Mutations in a minibinder against a DUF488 domain-containing protein

The target is a DUF488 domain-containing protein from Chloroflexota.

Target sequence: MALDRKRRRIVTRPAEEIDFYTVGYQGRDIVSFVASLTQARVETLLDIRFTPVSMYKPAFSRKNLETALSAAGIDYLHMPDLGVPSEVRKQAAQSGRRSDIWAWYDEYVVSRFAEGNLDWFFNSANHPIAMMCVERDPRDCHRHLLADALSRHGLISRDI

Starting binder sequence: MDLIELIFEAIKQGNYEELRRLYYNGDPEEFLEIIESAIEDEDAPDPEFIARLKEVLKIIKEQ

Predicted complex (target, then binder):
């Protein structure tokens, strides 16, 4: 793994290795969603939603999603600290500026990746991970900011 | 039926008395998180459904 203790030794890494994935469930059913993770050989789905609930697609609410993933041999981990709290989303809705969410995320979440080692992130799960939120396009979701932050540590990602 | 499904059906039916019951007899924080998450979700079936979710929040604050 790019940022674990083994990486502190200088080692030439394979040029085309994907270190992690990002994914949104919008526009997908649970069967096709899980198939995509299996094809990418994802070991852990990291749910970065602050509130892991989907009223309109209940298969993607935490309990149901975890059950479907377990049936496919994929671990589930919810990290609400990597999500956007309801208060922040509400304030951005009142201002009409979605960029207020990105500014908040940069200040309070992305900053944690700039200031230390990432053991807290990498030791939490079996890899490779897929970081999941709602939106089909990663640029509509905070996952793109998190992926960008990780890329500054030399990690390579792909949205699936 | 779980809580999310009970809320969804009550919203579809416009059954605000059931929604108040689910709020007061259950976990208020979980109820509010479900409603607020659903309001923000772009997969909402129609604007009338969103309006009902917002009405639920208003009704819960009233006696």
């Amino acid at each position: 793994m790019a940022l674990d203790r083994k990486r502190r030794r200088i080692v030439t890494r394979p040029a085309e290795e994907i270190d992690f994935y990002t994914v949104g469930y919008q526009g997908r059913d649970i069967v096709s969603f899980v198939a995509s993770l299996t094809q990418a050989r994802v070991e852990t789905l990291l749910d970065i939603r602050f509130t892991p609930v989907s009223m309109y697609k209940p298969a993607f609410s935490r309990k149901n999603l975890e059950t479907a993933l377990s049936a496919a041999g994929i671990d589930y981990l919810h990290m609400p600290d990597l999500g956007v709290p309801s208060e922040v989303r509400k304030q951005a809705a009142q201002s009409g500026r979605r960029s207020d969410i990105w500014a908040w995320y940069d200040e309070y979440v992305v900053s944690r990746f700039a200031e230390g080692n990432l053991d807290w992130f990498f030791n939490s799960a079996n890899h490779p991970i897929a970081m999941m939120c709602v939106e089909r396009d990663p640029r509509d979701c905070h996952r793109h900011l998190l992926a960008d932050a990780l890329s500054r540590h030399g990690l390579i990602s792909r949205d699936i | 039926m779980d809580l999310i499904e009970l809320i969804f059906e009550a919203i579809k039916q416009g059954n605000y008395e059931e929604l108040r019951r689910l709020y007061y007899n259950g976990d208020p924080e979980e109820f509010l998180e479900i409603i607020e998450s659903a309001i923000e979700d772009e997969d909402a079936p129609d604007p009338e459904f969103i309006a009902r979710l917002k009405e639920v929040l208003k009704i819960i604050k009233e006696q």

All structures and changes in binding described here are computed predictions, not measurements.

Mutant 1. Assessed for binding, I4L+E40A+A44S is predicted to hold the target less strongly than the starting binder, which remains the working design. The mutations reshape a hydrophobic side chain in binder helix 1, remove a loop charge and add a loop hydroxyl. Neither binder can be placed reliably on the target, so contacts cannot explain the decline.

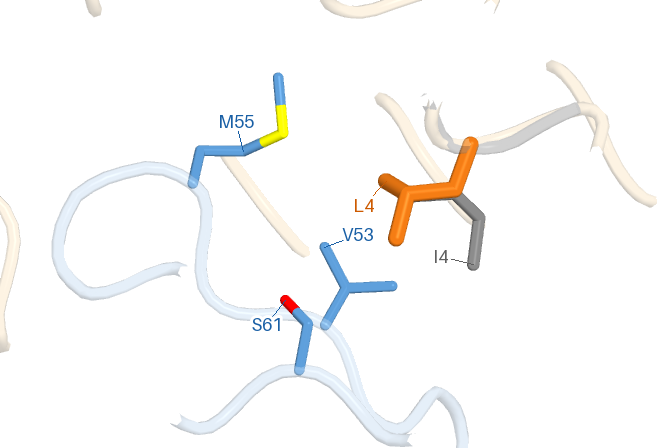
I4L near target Val53, Met55 and Ser61, with the old binder laid onto the new pose, the old side chain gray, the new one orange and target residues blue. Throughout, dashed lines are the polar contacts of just the one model drawn; some don't hold up in repeat predictions, and the text doesn't count them.

Mutant 2. In silico, the affinity of E33D+E36K declines relative to the working design. One acidic side chain in binder helix 3 is shortened and another reverses its charge. The binding mode stays uncertain, leaving no structural explanation.

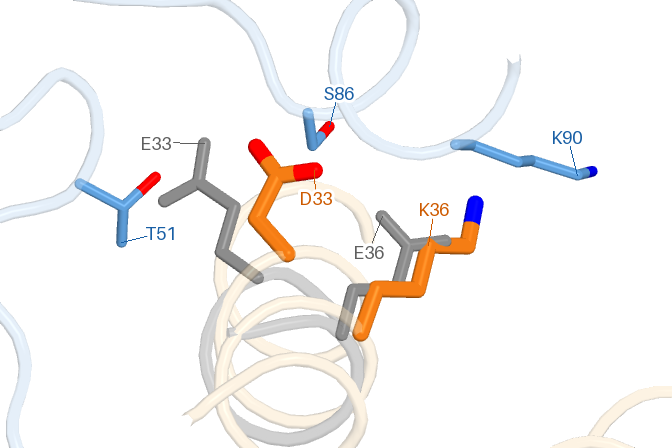
E33D+E36K with target Thr51, Ser86 and Lys90.

Mutant 3. Under E36F+D43E, the interface is expected to become neither stronger nor weaker. The binder gains an aromatic ring on helix 3 and a longer acid in the following loop, but still lacks a well-defined placement. Neither mutation is kept.

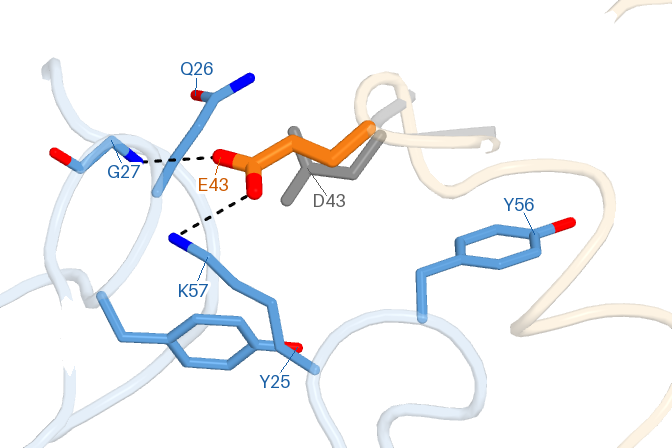
D43E with target Gln26, Gly27, Tyr56 and Lys57.

Mutant 4. Set against the working design, E36I+E42P+D43E has a large advantage in predicted binding, and a defined complex emerges. Binder Ile36, in helix 3, lies against target Arg89 and Lys90, whose long aliphatic stems can accommodate a hydrophobic neighbor. In the binder loop, Pro42 meets target Gln26 and Val134. Binder Glu43 contacts target Gln26 and Tyr56, hydrogen-bonds to the Gly27 backbone and forms a salt bridge with Lys57. D43E brings no gain in mutant 3, so it may need Ile36 or a proline-stiffened loop to be useful. All three mutations are carried forward.

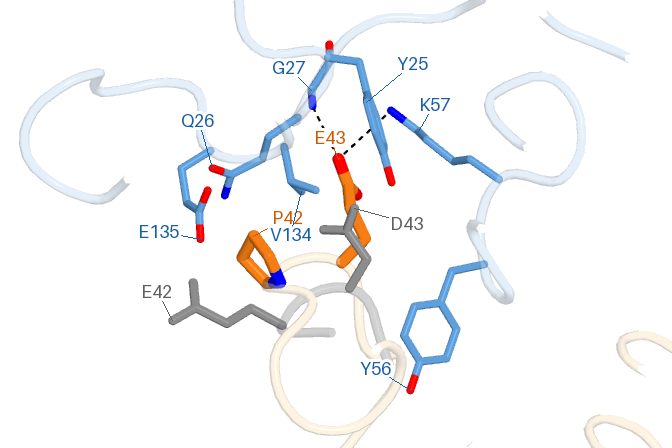
E42P+D43E with target Gln26, Gly27, Tyr56, Lys57 and Val134.

Mutant 5. When I36V+A44I is put into the binder, predicted affinity falls. The shorter Val36 keeps target Lys90 but loses Arg89. In the binder loop, Ile44 touches target Tyr56 as alanine does, yet binder Ala38 loses its packing and backbone hydrogen bond to that tyrosine, and binder Ile4 leaves target Met55. The added bulk may displace its neighbors. The working design is unchanged.

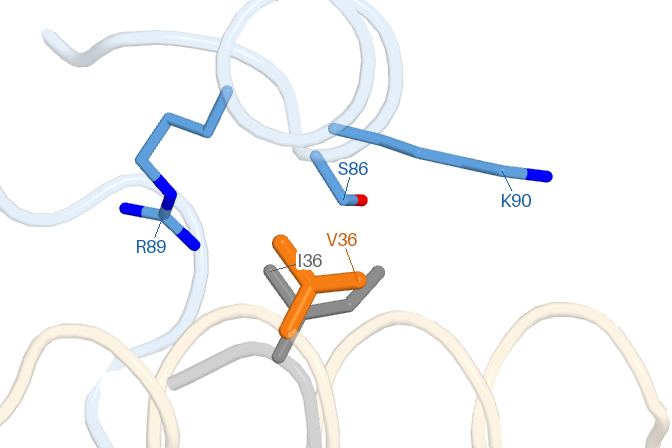
I36V with target Ser86, Arg89 and Lys90.

Mutant 6. The F8Y+E33D substitutions greatly enhance modelled affinity and are both kept. In binder helix 3, Glu33 only grazes the target, whereas the shorter Asp33 rests on target Thr51 and hydrogen-bonds to Ser86; binder Ser37 also reaches Thr51. In binder helix 1, Tyr8 retains the phenylalanine's contact with target Met55 but not Tyr56. The contacts suggest a closer fit at position 33, although neither mutation is tested alone.

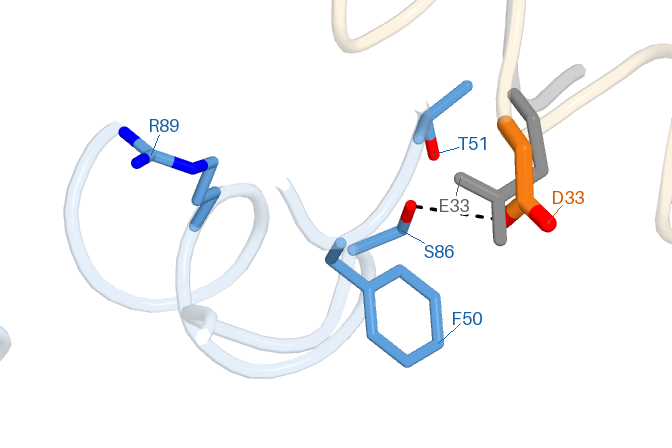
E33D with target Phe50, Thr51, Ser86 and Arg89.

Mutant 7. The I7F+I34V+I39Y mutant is computed to bind less strongly than the working design and is dropped. In binder helix 1, Phe7 only brushes target Met55, which Ile7 contacts well. In binder helix 3, position 34 stays marginal, while Tyr39 trades a faint contact with target Tyr56 for packing against Ala93. Binder Ile11 and Ile36 gain target Met55 and Arg89, respectively, so the contacts do not clearly explain the loss.

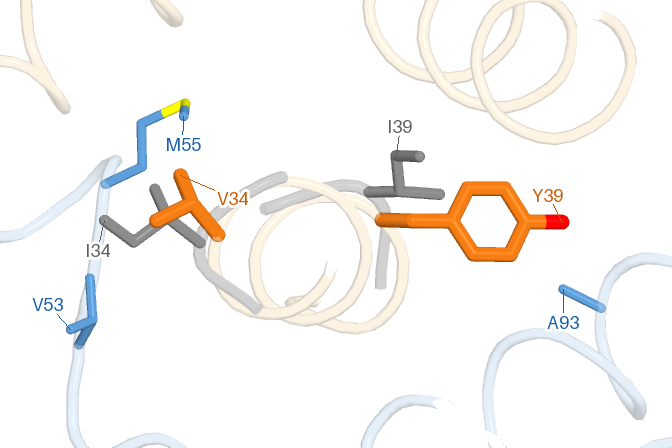
I34V+I39Y with target Val53, Met55 and Ala93.

Mutant 8. In silico, affinity drops sharply with I36V+P42I, and the working design stands. Binder Val36 contacts target Arg89 and Lys90 instead of Ser86 and Lys90, and binder Ile42 keeps target Gln26 but loses Val134. Binder Asp41 gives up its hydrogen bond to target Tyr25, although binder Asp33 gains one to target Thr51. Removing proline plausibly loosens the loop.

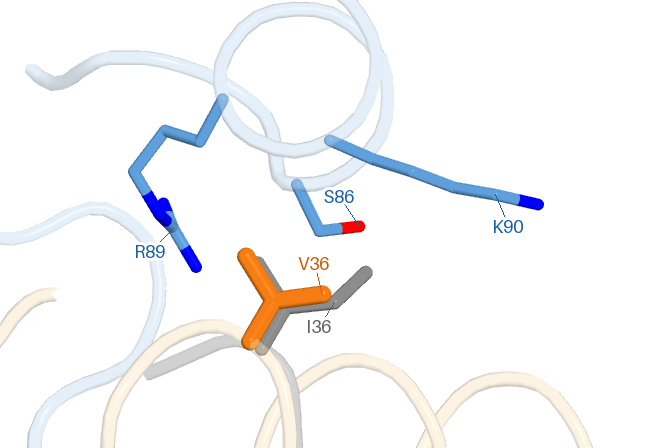
I36V with target Ser86, Arg89 and Lys90.

Mutant 9. Under I4V+E43D, the modelled interface is about as strong as before, and the mutant is not adopted. Binder Val4 still covers target Val53 and Met55. Binder Asp43 keeps target Gln26 and the Lys57 salt bridge, but no longer reaches Tyr56 or the Gly27 backbone. Charge may therefore matter more than length at position 43.

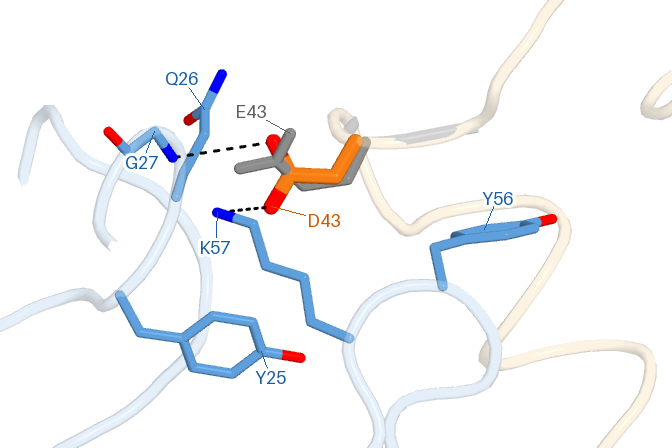
E43D with target Gln26, Gly27, Tyr56 and Lys57.

Mutant 10. Between D33S+P42H+L53I and the working design, predicted binding strongly favors the working design. The mutations remove the aspartate that bonds to target Ser86 and the proline that meets target Gln26 and Val134, and alter a helix 4 leucine that skims target Tyr56. The binder can no longer be placed with confidence. The first two changes seem the likelier causes, given the contacts at stake.

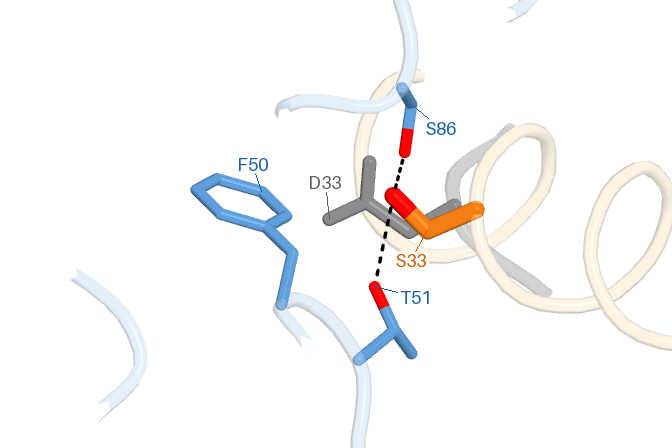
D33S with target Phe50, Thr51 and Ser86.

Mutant 11. When I4N+P42N is introduced, computed affinity falls steeply, and the pair is discarded. Binder Asn4 still meets target Val53 and Met55, but sets a small polar amide against hydrophobic side chains. Binder Asn42 loses target Gln26 and Val134 and only grazes Tyr56. Binder Ser37 leaves target Thr51, and new hydrogen bonds from binder Asp33 and Ser37 to target Thr51 and Arg89 apparently do not compensate.

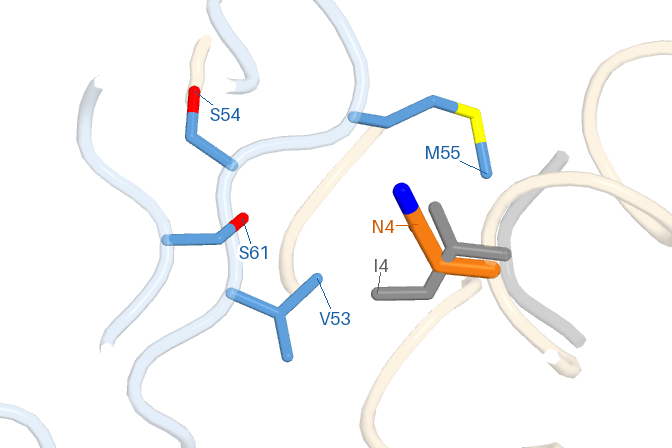
I4N with target Val53, Ser54, Met55 and Ser61.

Mutant 12. The I36E+E43D substitutions reduce predicted affinity and are not kept. Binder Glu36 forms a salt bridge with target Lys90 but gives up the isoleucine's packing against Ser86 and Lys90. Binder Ser37 loses target Thr51, and binder Asp41 its bond to target Tyr25. Binder Asp43 behaves as in mutant 9, where it is tolerated, suggesting that packing is worth more than a charge pair at position 36.

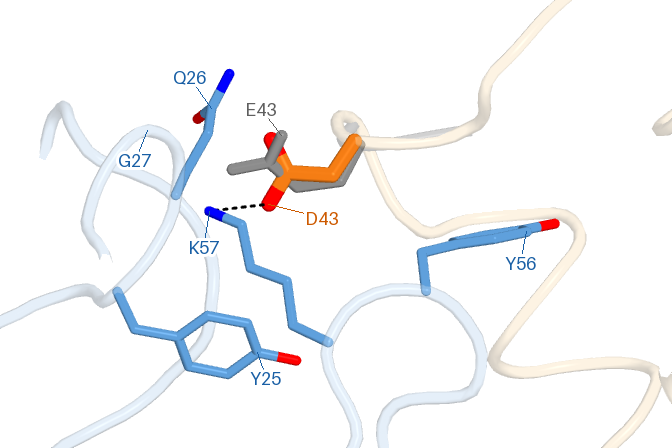
E43D with target Tyr25, Gln26, Gly27, Tyr56 and Lys57.

Mutant 13. Assessed against the target, A38V+E43D+F49Y is predicted to bind far less strongly than the working design and is set aside. No reliable complex remains. In the working design, binder Ala38 (helix 3) and Phe49 (helix 4) both sit against target Met55 and Tyr56, with a backbone hydrogen bond from Ala38 to that tyrosine. A β-branched valine or an added ring hydroxyl may fit poorly there.

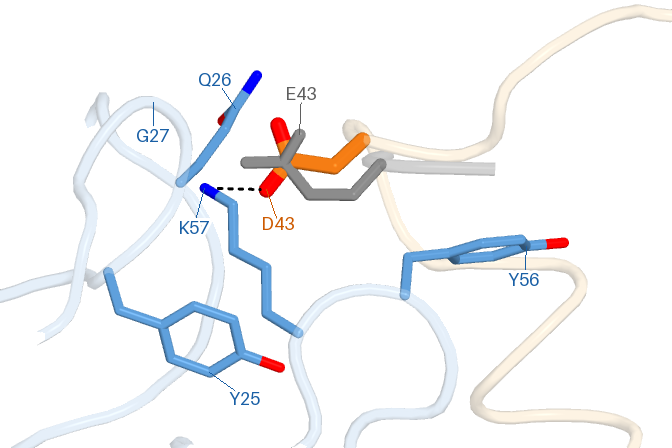
E43D with target Gln26, Tyr56 and Lys57.

Mutant 14. In silico, the affinity of I7Q+D41S+F49Y falls far below that of the working design, which is retained. Polar binder Gln7 nearly loses target Met55, and binder Ser41 keeps target Tyr56 but lacks the aspartate's hydrogen bond to Tyr25. Binder Tyr49 preserves the phenylalanine's contacts. Elsewhere, binder Ser37 leaves target Thr51, and binder Lys61 approaches target Lys90, a probably repulsive pairing. These effects cannot be separated.

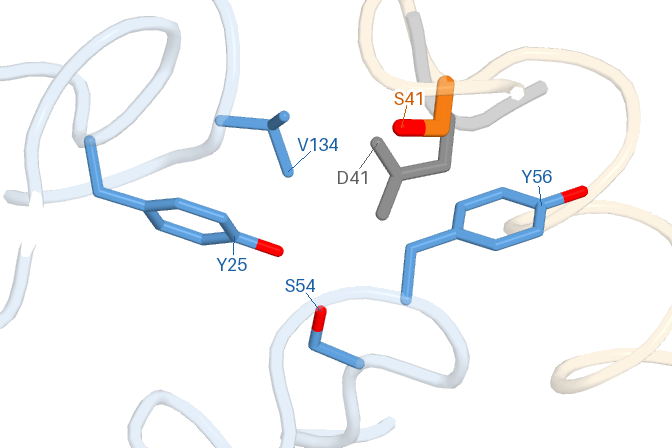
D41S with target Tyr25, Ser54, Tyr56 and Val134.

Mutant 15. Under E40T+K61E, the interface is predicted to become stronger, and both mutations are carried forward. In binder helix 4, Lys61 has no lasting partner, whereas Glu61 forms a salt bridge with target Lys90, and binder Leu57 settles against the same lysine. In the binder loop, Thr40 gives up the glutamate's salt bridge with target Arg89 and only skims Arg89 and Ala93, while binder Asp41 loses its bond to target Tyr25. The gains around Lys90 appear to outweigh these losses.

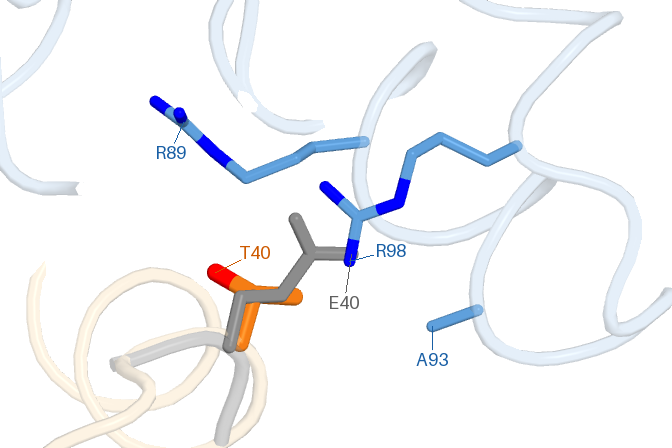
E40T with target Arg89, Ala93 and Arg98.

Mutant 16. Comparing Y8M+E61T with the working design, the advantage in computed binding goes to the working design. Binder Met8 contacts target Tyr56 as well as Met55, but binder Ile7 loses Met55. Short, neutral binder Thr61 makes no persistent contact. The missing salt bridge with target Lys90 is a plausible cause, consistent with mutant 15.

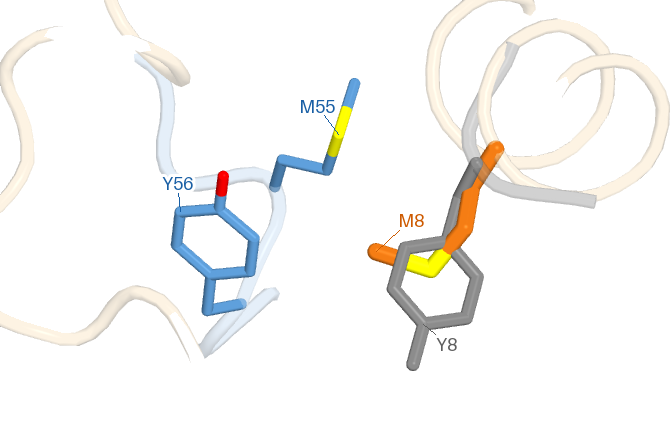
Y8M with target Met55 and Tyr56.

Mutant 17. When A38M+F49M is placed in the binder, expected affinity drops greatly, and the mutant is rejected. Binder Met38 keeps target Met55 and the backbone hydrogen bond to Tyr56, but no longer lies against that tyrosine. Binder Met49 loses both target residues. Binder Ile7 and Glu43 also part from target Met55 and Tyr56, respectively, suggesting that the packing around this pair has opened up.

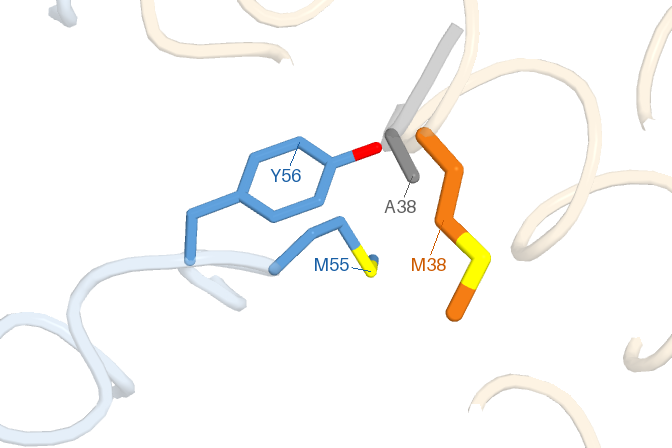
A38M with target Met55 and Tyr56.

Mutant 18. The I4Y+E5Q+A38H substitutions enhance predicted affinity and enter the working design. Binder Tyr4 keeps target Val53 and Met55, extends to Ser54, Pro58 and Ser61, and hydrogen-bonds to Ser61. Binder His38 retains the alanine's interactions, adding target Val53, Ser54 and a hydrogen bond to the Met55 backbone. Binder Ile36 regains target Arg89, binder Ser37 loses target Thr51, and position 5 stays without a steady partner. Rings bearing polar groups seem to suit this target loop, though their individual contributions are unresolved.

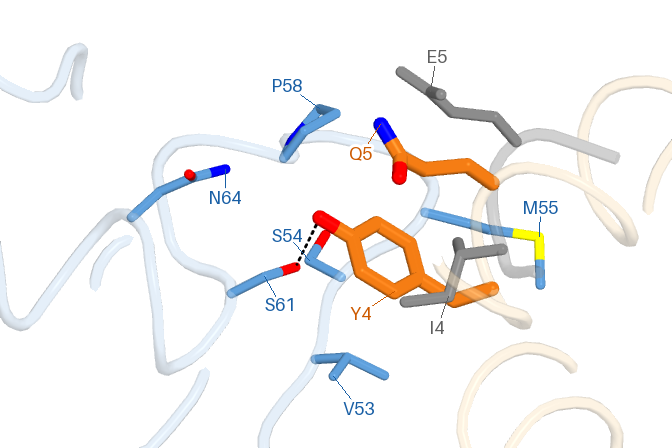
I4Y+E5Q with target Val53, Ser54, Met55, Pro58, Ser61 and Asn64.

Mutant 19. The D33K+H38Q mutant is modelled to bind less strongly than the working design and is not kept. Binder Lys33 contacts target Phe50 in place of Thr51 and loses the Ser86 hydrogen bond. Binder Gln38 bonds to the backbone of target Val53 and Met55 but lacks the ring's packing against Val53 and Ser54. Binder Ser37 regains target Thr51, while binder Ile36 and Leu57 lose target Arg89 and Lys90, respectively. Either mutation could be responsible.

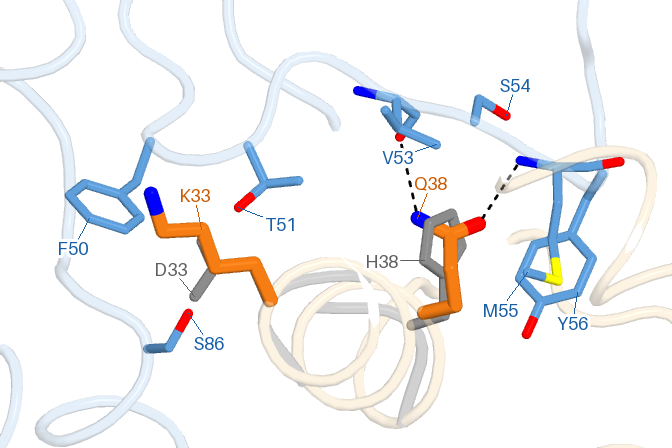
D33K+H38Q with target Phe50, Thr51, Val53, Met55, Tyr56 and Ser86.

The best design overall is mutant 18, which carries I4Y+E5Q+F8Y+E33D+E36I+A38H+E40T+E42P+D43E+K61E. Its interface is modelled with confidence, and it is predicted to bind far better than the starting binder.

Final binder sequence: MDLYQLIYEAIKQGNYEELRRLYYNGDPEEFLDIIISHITDPEAPDPEFIARLKEVLKIIEEQ

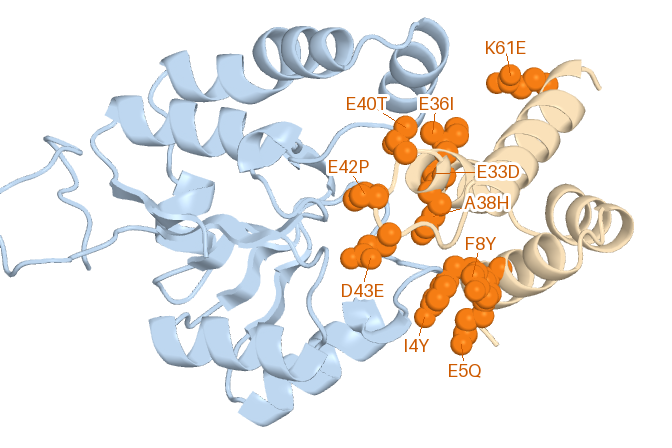
The final complex, with the target pale blue, the binder pale orange and side chains that differ from the start as orange spheres.

The predictions favor a binder that surrounds target Met55 and Tyr56, although each preference is inferred from combined mutations. Binder Ile7, Tyr8 and Phe49 supply hydrophobic and aromatic surface there, while Tyr4 and His38 combine ring packing with hydrogen bonds. In the binder loop, they favor proline at 42, against target Gln26 and Val134, and an acid at 43, paired with target Lys57. Toward the target helix bearing Ser86, Arg89 and Lys90, they favor a short hydrogen-bonding aspartate at binder position 33, isoleucine at 36, leucine at 57 and glutamate at 61.

Changes to avoid, because they occur in mutants with weaker predicted binding, include replacing binder Pro42, Ile7, Asp33 or Phe49, shortening or charging position 36, and placing asparagine at 4 or valine, methionine or glutamine at 38. A new salt bridge or hydrogen bond appears most useful when the surrounding packing is preserved.